Side-chain substitutions in a minibinder against a UspA domain-containing protein

The target was a UspA domain-containing protein from Streptosporangiales, possibly a single domain of it: MTILFAFDGSEDARTAIEHAARSLKQEPAVVLSVWEPLLTQMTWAPLATPVPATDPAAEKFEEESEAEQLSRQGADLLRRSGWAEVTARAERNNGPIWATIVDVAEELDASLIVIGSRGLAGARSVLVGSVSDRVLHHAHRPTLVVPPPKKD

The starting design was a 67-residue minibinder: SDLLEALKAELAEAIRERFKDPNAKVEPVESDDDDIWKFRVTGPGSTFYIYIPPSPEYYEVFLLPPQ

Here is the predicted structure of the unmutated complex.
């Protein structure tokens, strides 16, 4: 059975992996970081620029490389906590982030999805709020949410 | 109903078995969505929430032995 960890590189996400890894019995794990091309992110803005350089093979997406690095960092956090079977994975996002998480979870037949919380005082906890709600309703799989650590 | 409480108790035990600490406490808690069950898992210095969608497919995969 496979556990899917959604990881965006934030300090809250790092803490979530560390807390979950210490507490859960280990199973094969995939750490997933989601990316999308910057040009896709900018399609809403009017672009008066020429077609990006016609040097078509010049660039791998920087965002992909960054997500690969992030997923490896999350995987290393799991391994430091004693987890042996850990895979790092970067996945291109073509829609809402929750849909990419659901699609990967279905592909892996994940037995558990682990999501960290992000919001200080709950105000900006995107993964705990709307993303978590969407994942729960569409993934048909248990989801573990790690709340932020207590201050004090 | 009694059947629903028994099912939640089975889920709580299945959840507990996924954690290293045999003394981890797993208890159902109120959920904002009647279609999704929420459990709180508490242990030394840590708290987690597990959300379980009520799905026949999930129940068969997670709770029943392979048939």
């Amino acid at each position: 059975m496979t556990i899917l960890f959604a990881f965006d590189g934030s300090e809250d996400a790092r803490t979530a992996i560390e807390h979950a890894a210490r507490s859960l019995k280990q199973e094969p794990a995939v750490v997933l970081s989601v990316w999308e091309p910057l040009l896709t992110q900018m399609t809403w803005a009017p672009l008066a620029t020429p077609v990006p350089a016609t040097d078509p093979a010049a660039e791998k997406f920087e965002e992909e490389s960054e997500a690969e690095q992030l997923s490896r960092q999350g995987a290393d956090l799991l391994r430091r906590s004693g987890w042996a079977e850990v895979t790092a994975r970067a996945e291109r996002n073509n829609g809402p982030i929750w849909a990419t998480i659901v699609d990967v979870a279905e592909e892996l037949d994940a037995s558990l999805i682990v999501i960290g919380s992000r919001g200080l005082a709950g105000a900006r906890s995107v993964l705990v709020g709307s993303v978590s709600d969407r994942v729960l309703h569409h993934a048909h799989r248990p989801t573990l949410v790690v709340p932020p650590p207590k201050k004090d | 109903s009694d059947l629903l409480e028994a099912l939640k108790a089975e889920l709580a035990e299945a959840i507990r078995e996924r954690f290293k600490d045999p003394n981890a406490k797993v208890e159902p808690v109120e959920s904002d969505d009647d279609d999704i069950w929420k459990f709180r898992v508490t242990g030394p210095g840590s708290t987690f929430y597990i959300y379980i969608p009520p799905s026949p497919e999930y129940y068969e995969v997670f709770l029943l032995p392979p048939q």

The site centred on the target strand from Thr143 to Val146, which paired with the binder's third strand. It was flanked by target residues His19 to Glu27 on one side and Leu136 to Pro142 on the other. All structures and binding outcomes described here were predicted computationally, and none was measured.

(1) The first variant combined R18K, K20D, I36V and Y51L. Binder Arg18 had formed a salt bridge with target Glu27, Lys20 had hydrogen-bonded to target Ala21 and Arg22, and Ile36 and Tyr51 had shared target Leu136. The variant was predicted to perform far worse than the starting design. The salt bridge survived, but Asp20 lost both bonds, Val36 lost target His137 and Leu51 lost target Val145, suggesting a cumulative cost of shorter side chains.

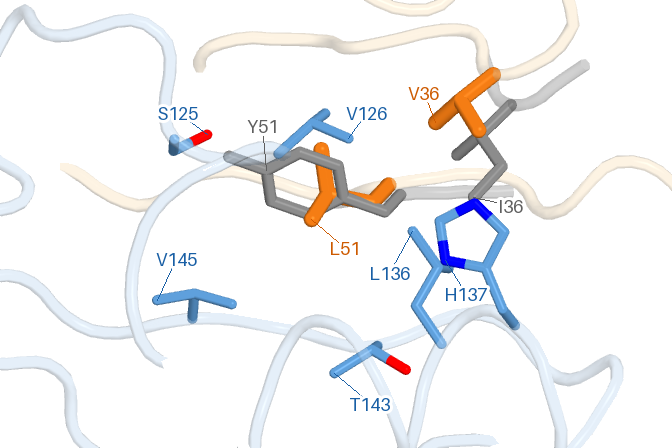
Y51L and I36V beside target Leu136, His137 and Val145, with old side chains gray, new ones orange and target residues blue. Throughout, dashed lines are the polar contacts of just the one model drawn; some don't hold up in repeat predictions, and the text doesn't count them.

(2) D33M, I50M, I52V and P53I replaced residues touching target His137, Leu144, Pro142 and the His140–Arg141 pair, respectively. With these in place, the modelled binder greatly underperformed the running best. Its pose shifted, Val52 only grazed target Pro142, and Ile53 left the proline's former partners. The fit against this target loop had probably loosened.

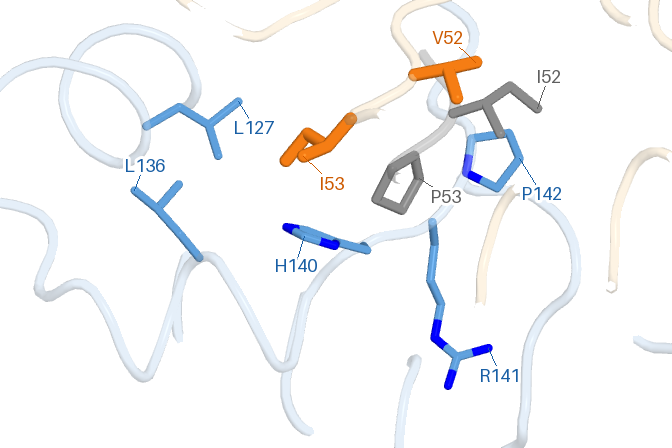
P53I and I52V with target His140, Arg141 and Pro142.

(3) R18G, I36T, Y51L and P53L altered side chains that had met target Glu27, Leu136, Val145 and His140, respectively. The variant looked like a much worse binder than the running best in prediction. It could not be placed reliably on the target, so no contacts were available to explain the loss.

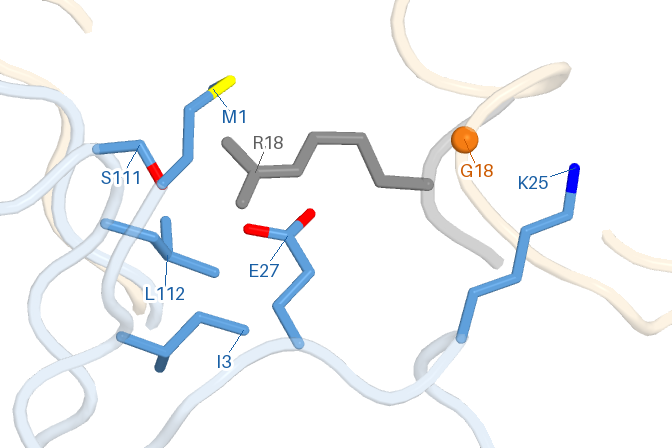
R18G, overlaid on the earlier pose, near target Lys25, Glu27 and Ser111.

(4) Y49M, P53W and F62V changed residues resting against target Pro147, His140 and Pro142, respectively. Predicted affinity fell sharply relative to the running best. In a shifted pose, Trp53 reached target His137, while Met49 and Val62 lost their proline partners. Removing two aromatic rings and adding bulk at position 53 may have unseated the binder.

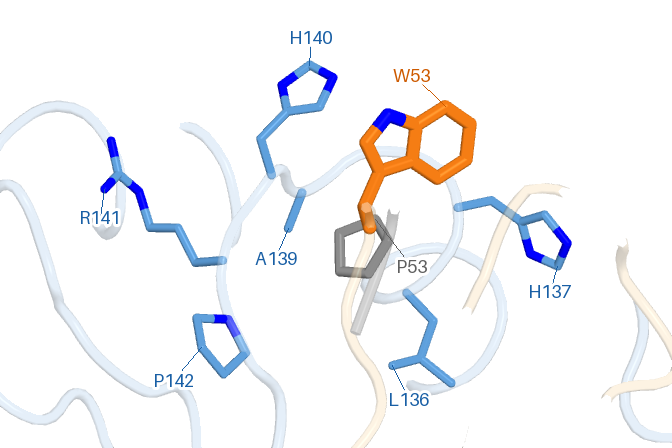
P53W with target His137, His140 and Arg141.

(5) E17Q, K20Q and I36L involved two residues contacting target Lys25 and one lying against target Leu136 and His137. The binder was expected to grip about as tightly as the running best, which remained the starting design. All these contacts persisted, and Gln20 bonded to the backbone of target Arg22 and Leu24, apparently standing in for lysine as a donor.

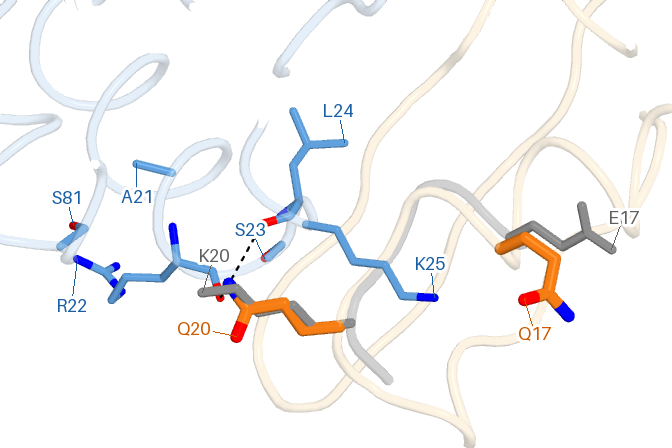
K20Q and E17Q beside target Ala21 to Lys25.

(6) P44F, Y58N, V61K and P65A came next. Binder Tyr58 had brushed target His140 and Pro142, and the others had made no stable contact. The resulting binder was predicted to engage the target more tightly than the running best, and all four were carried forward. Phe44 lay against target Ser23, Asn58 bonded to the backbone of target His140, and Lys61 formed a salt bridge with target Asp109, though close to the like charge of Arg141. Ala65 stayed unengaged. A broader interface plausibly explained the gain.

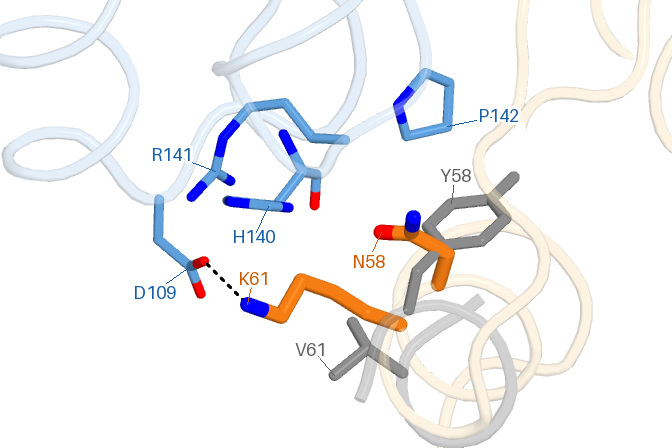
Y58N and V61K with target Asp109, His140 and Arg141.

(7) E17L, G43A and I50L replaced residues that had bonded to target Lys25, grazed Ser23 and covered Leu144, respectively. This variant performed better in prediction and became the running best. Those contacts were unchanged, but binder Phe44 gained a backbone bond to target Arg22 and Ser46 settled against target His19, while Arg18 and Lys20 each lost a hydrogen bond. Subtle repacking may have helped, although no substitution could be credited alone.

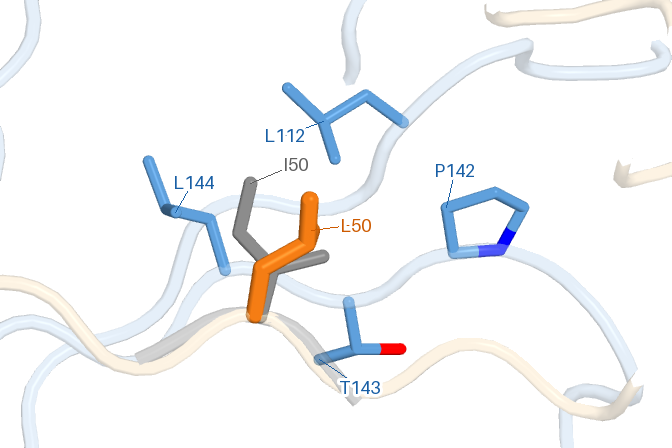
I50L among target Leu112, Pro142 and Leu144.

(8) K20R, D35E and T47V changed a lysine bonded to target Ala21, an unengaged aspartate and a threonine skimming target Pro147. The modelled binder matched the running best and was not retained. Arg20 added bonds to the backbone of target Leu24 and Ser81, suggesting that further polar contacts here were worth little.

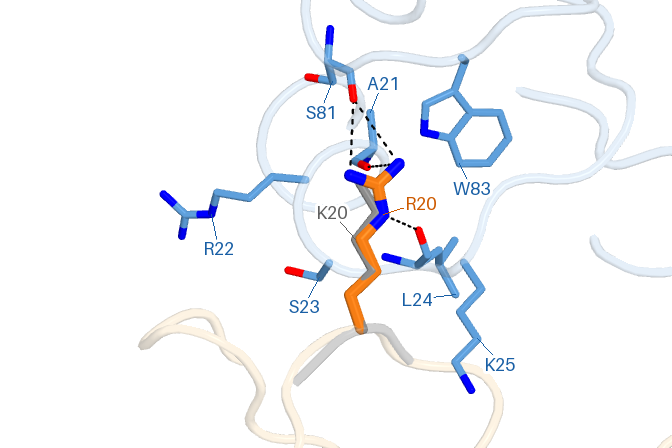
K20R with target Ala21, Leu24 and Ser81.

(9) F19E, D21E and K61R were made together. Binder Phe19 had nestled against target Ser23, Leu24 and Leu144, Asp21 had grazed target Ser23, and Lys61 had sat near target Arg141. The computed variant looked like a far worse binder than the running best. Arg61 reached target Ser111, but Glu21 made no lasting contact and Glu19 lost both leucines. Placing a charge at this nonpolar patch was the likeliest cause.

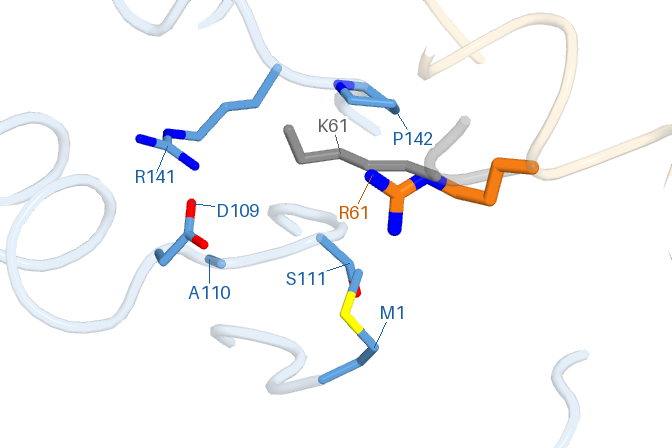
K61R near target Asp109, Ser111 and Arg141.

(10) R18H, S46D, Y49F and N58D replaced the partners of target Glu27, Arg22, Pro147 and His140, respectively. Predicted affinity was maintained, and the running best stood. His18 lost its salt bridge, while Asp46 formed one with target Arg22, perhaps in compensation. Asp58 bonded to target His140, and Phe49 still covered target Pro147 without the hydroxyl.

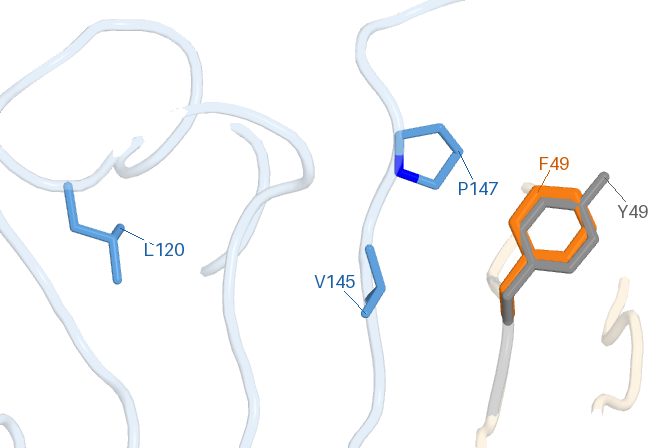
Y49F with target Leu120, Val145 and Pro147.

(11) K20R and K61R, near target Lys25 and Arg141, accompanied F48L, where the ring had spanned target His19, Ala20, Ser23, Leu144 and Val146. The expected grip was about as tight as that of the running best, which was kept. Leu48 held only the last two partners, a loss possibly offset by a salt bridge from Arg61 to target Asp109.

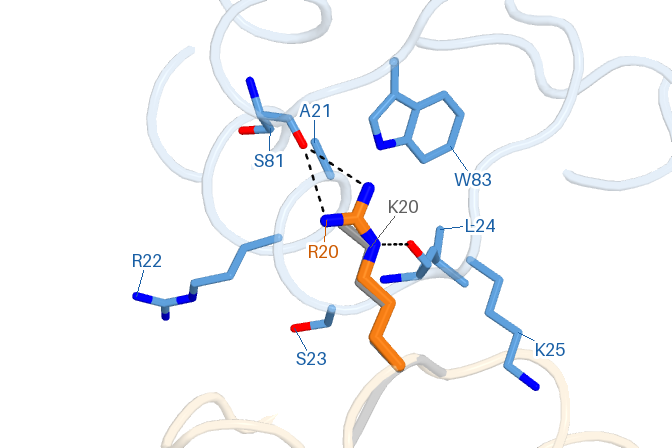
K20R beside target Ser23, Leu24 and Lys25.

(12) R18H, S46D and N58D, facing target Glu27, Arg22 and His140, returned with I52L, which faced target Pro142. This binder was predicted to engage as tightly as the running best and did not replace it. The exchange of salt bridges recurred, and Leu52 kept the proline contact, presumably because it matched isoleucine in size.

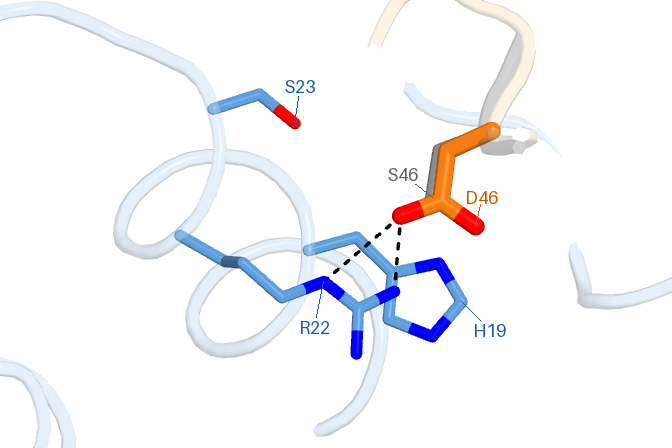
S46D with target His19, Arg22 and Ser23.

(13) F19E, I36H, L50M and N58Q were combined. Binder Phe19 and Leu50 had shared target Leu144, while Ile36 and Asn58 had met target Leu136 and His140. Predicted performance was far below that of the running best. No dependable pose emerged, though the recurrence of Glu19 again cast suspicion on a charge there.

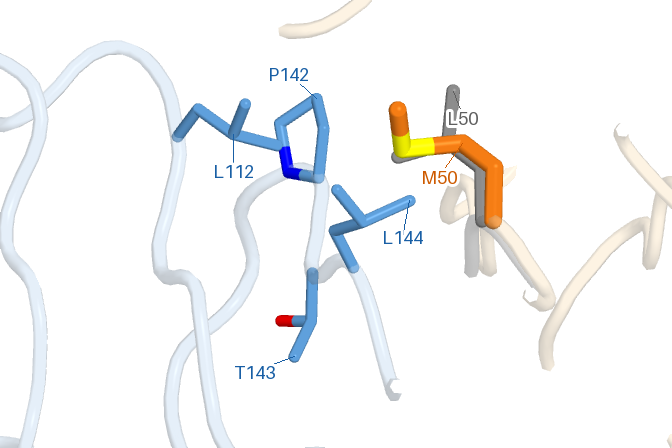
L50M with target Leu112, Pro142 and Leu144.

(14) I36R, L50R and N58Y replaced nonpolar contacts with target Leu136 and Leu144 and a hydrogen bond to target His140. With them, the modelled binder underperformed the running best by a wide margin. Arg36 bonded to the target backbone, Tyr58 disengaged, and Arg50 lay against target Leu112 and Leu144, where its charge was probably costly to bury.

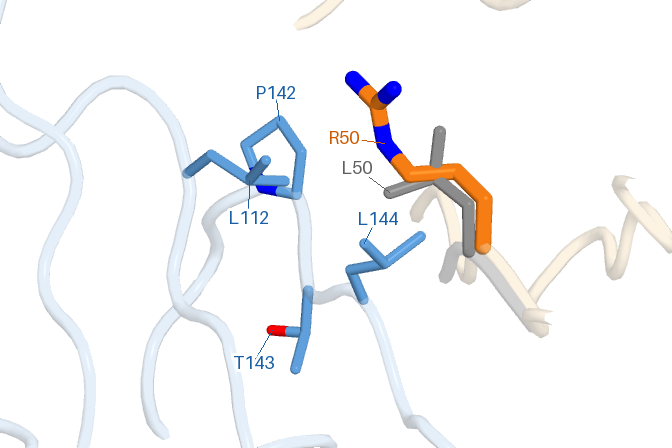
L50R beside target Leu112 and Leu144.

(15) A43N, T47L, Y49A and N58I followed. Binder Ala43 and Thr47 had made only glancing contacts, whereas Tyr49 had covered target Pro147 and Asn58 had bonded to target His140. In prediction, this looked like a much poorer binder than the running best. Asn43 gained a bond to target Ser23, but losing the ring contact and the Asn58 bond may have outweighed it.

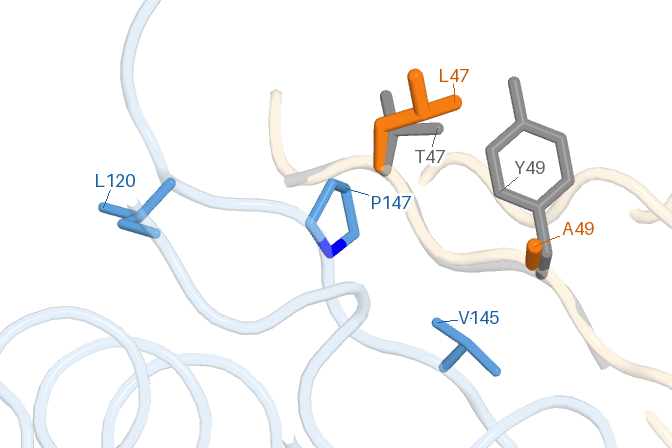
Y49A and T47L near target Val145 and Pro147.

(16) Y49F, L50K, Y51I and K61D altered three strand residues lying on target Pro147, Leu144 and Val145, and a lysine near target Arg141. Computed affinity decreased steeply from that of the running best. The backbone pairing survived, but all three side-chain contacts faded or vanished. Because Phe49 had been tolerated earlier, Lys50 and Ile51 seemed likelier causes.

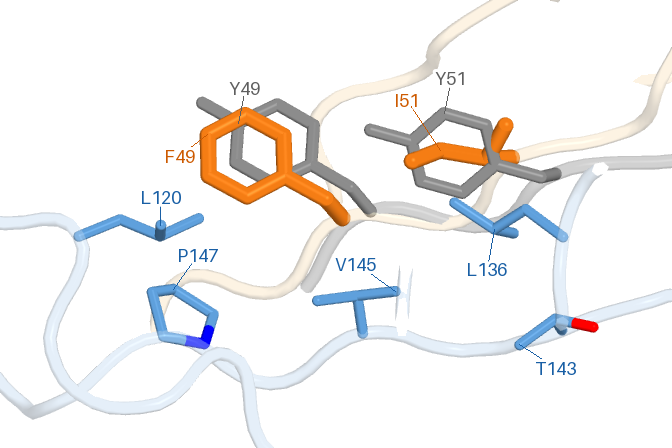
Y51I and Y49F with target Leu136, Val145 and Pro147.

(17) F48Y, Y49I and Y51E changed aromatic residues touching target Val146, Pro147 and Val145, respectively. The binder was expected to grip far more loosely than the running best. Tyr48 kept its packing and added hydrogen bonds, but Ile49 and Glu51 lost those partners. A carboxylate against target Leu136 probably added to the cost.

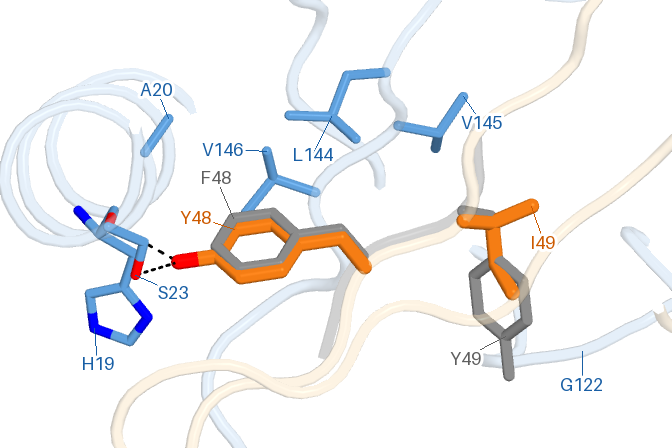
F48Y and Y49I with target His19, Ser23 and Leu144 to Val146.

(18) D33G, F44N, S46D and N58D replaced residues contacting target His137, Ser23, Arg22 and His140, respectively. The binder was predicted to engage as tightly as the running best, which stayed in place. Gly33 and Asn44 made no stable contact, perhaps balanced by Asp46 pairing with target Arg22 and Asp58 bonding to target His140.

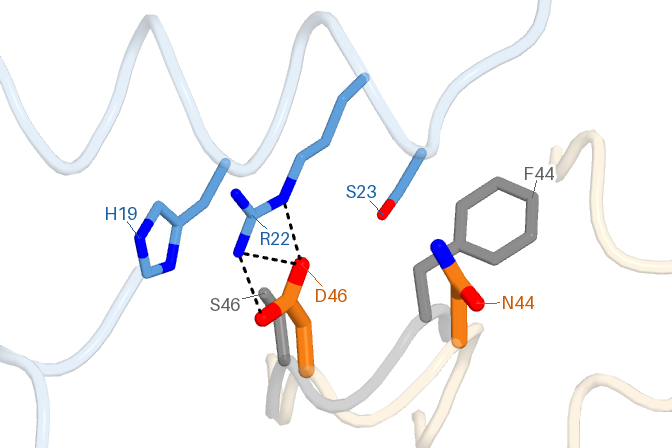
S46D and F44N beside target His19, Arg22 and Ser23.

The best design overall was variant 7, which carried E17L, G43A, P44F, I50L, Y58N, V61K and P65A and was predicted to bind far better than the starting design. Its sequence was: SDLLEALKAELAEAIRLRFKDPNAKVEPVESDDDDIWKFRVTAFGSTFYLYIPPSPENYEKFLLAPQ

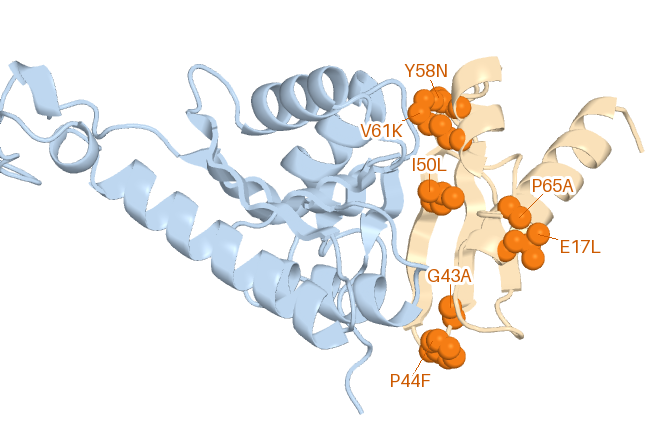
The final complex, with the target pale blue, the binder pale orange and side chains differing from the start shown as orange spheres.

Since substitutions always came in groups, the preferences of individual positions remained inferences. The predictions favored a binder strand paired with target Thr143 and Val145 and lined with largely nonpolar side chains: phenylalanine or leucine at 48, an aromatic ring at 49, leucine or isoleucine at 50 and 52, and tyrosine at 51, with proline following at 53. Binder Phe19 and an isoleucine or leucine at 36 completed this core against target Leu24, Leu144 and Leu136.

At the rim, the predictions favored a hydrogen-bond donor at binder position 20 and small polar residues at 46 and 58, facing target Arg22 and His140, while positions 18, 33 and 44 allowed some variation. They argued against charges at 19, 36, 50 or 51, loss of the rings at 49 or 51, and replacement of Pro53, all of which appeared only in variants with much weaker predicted binding.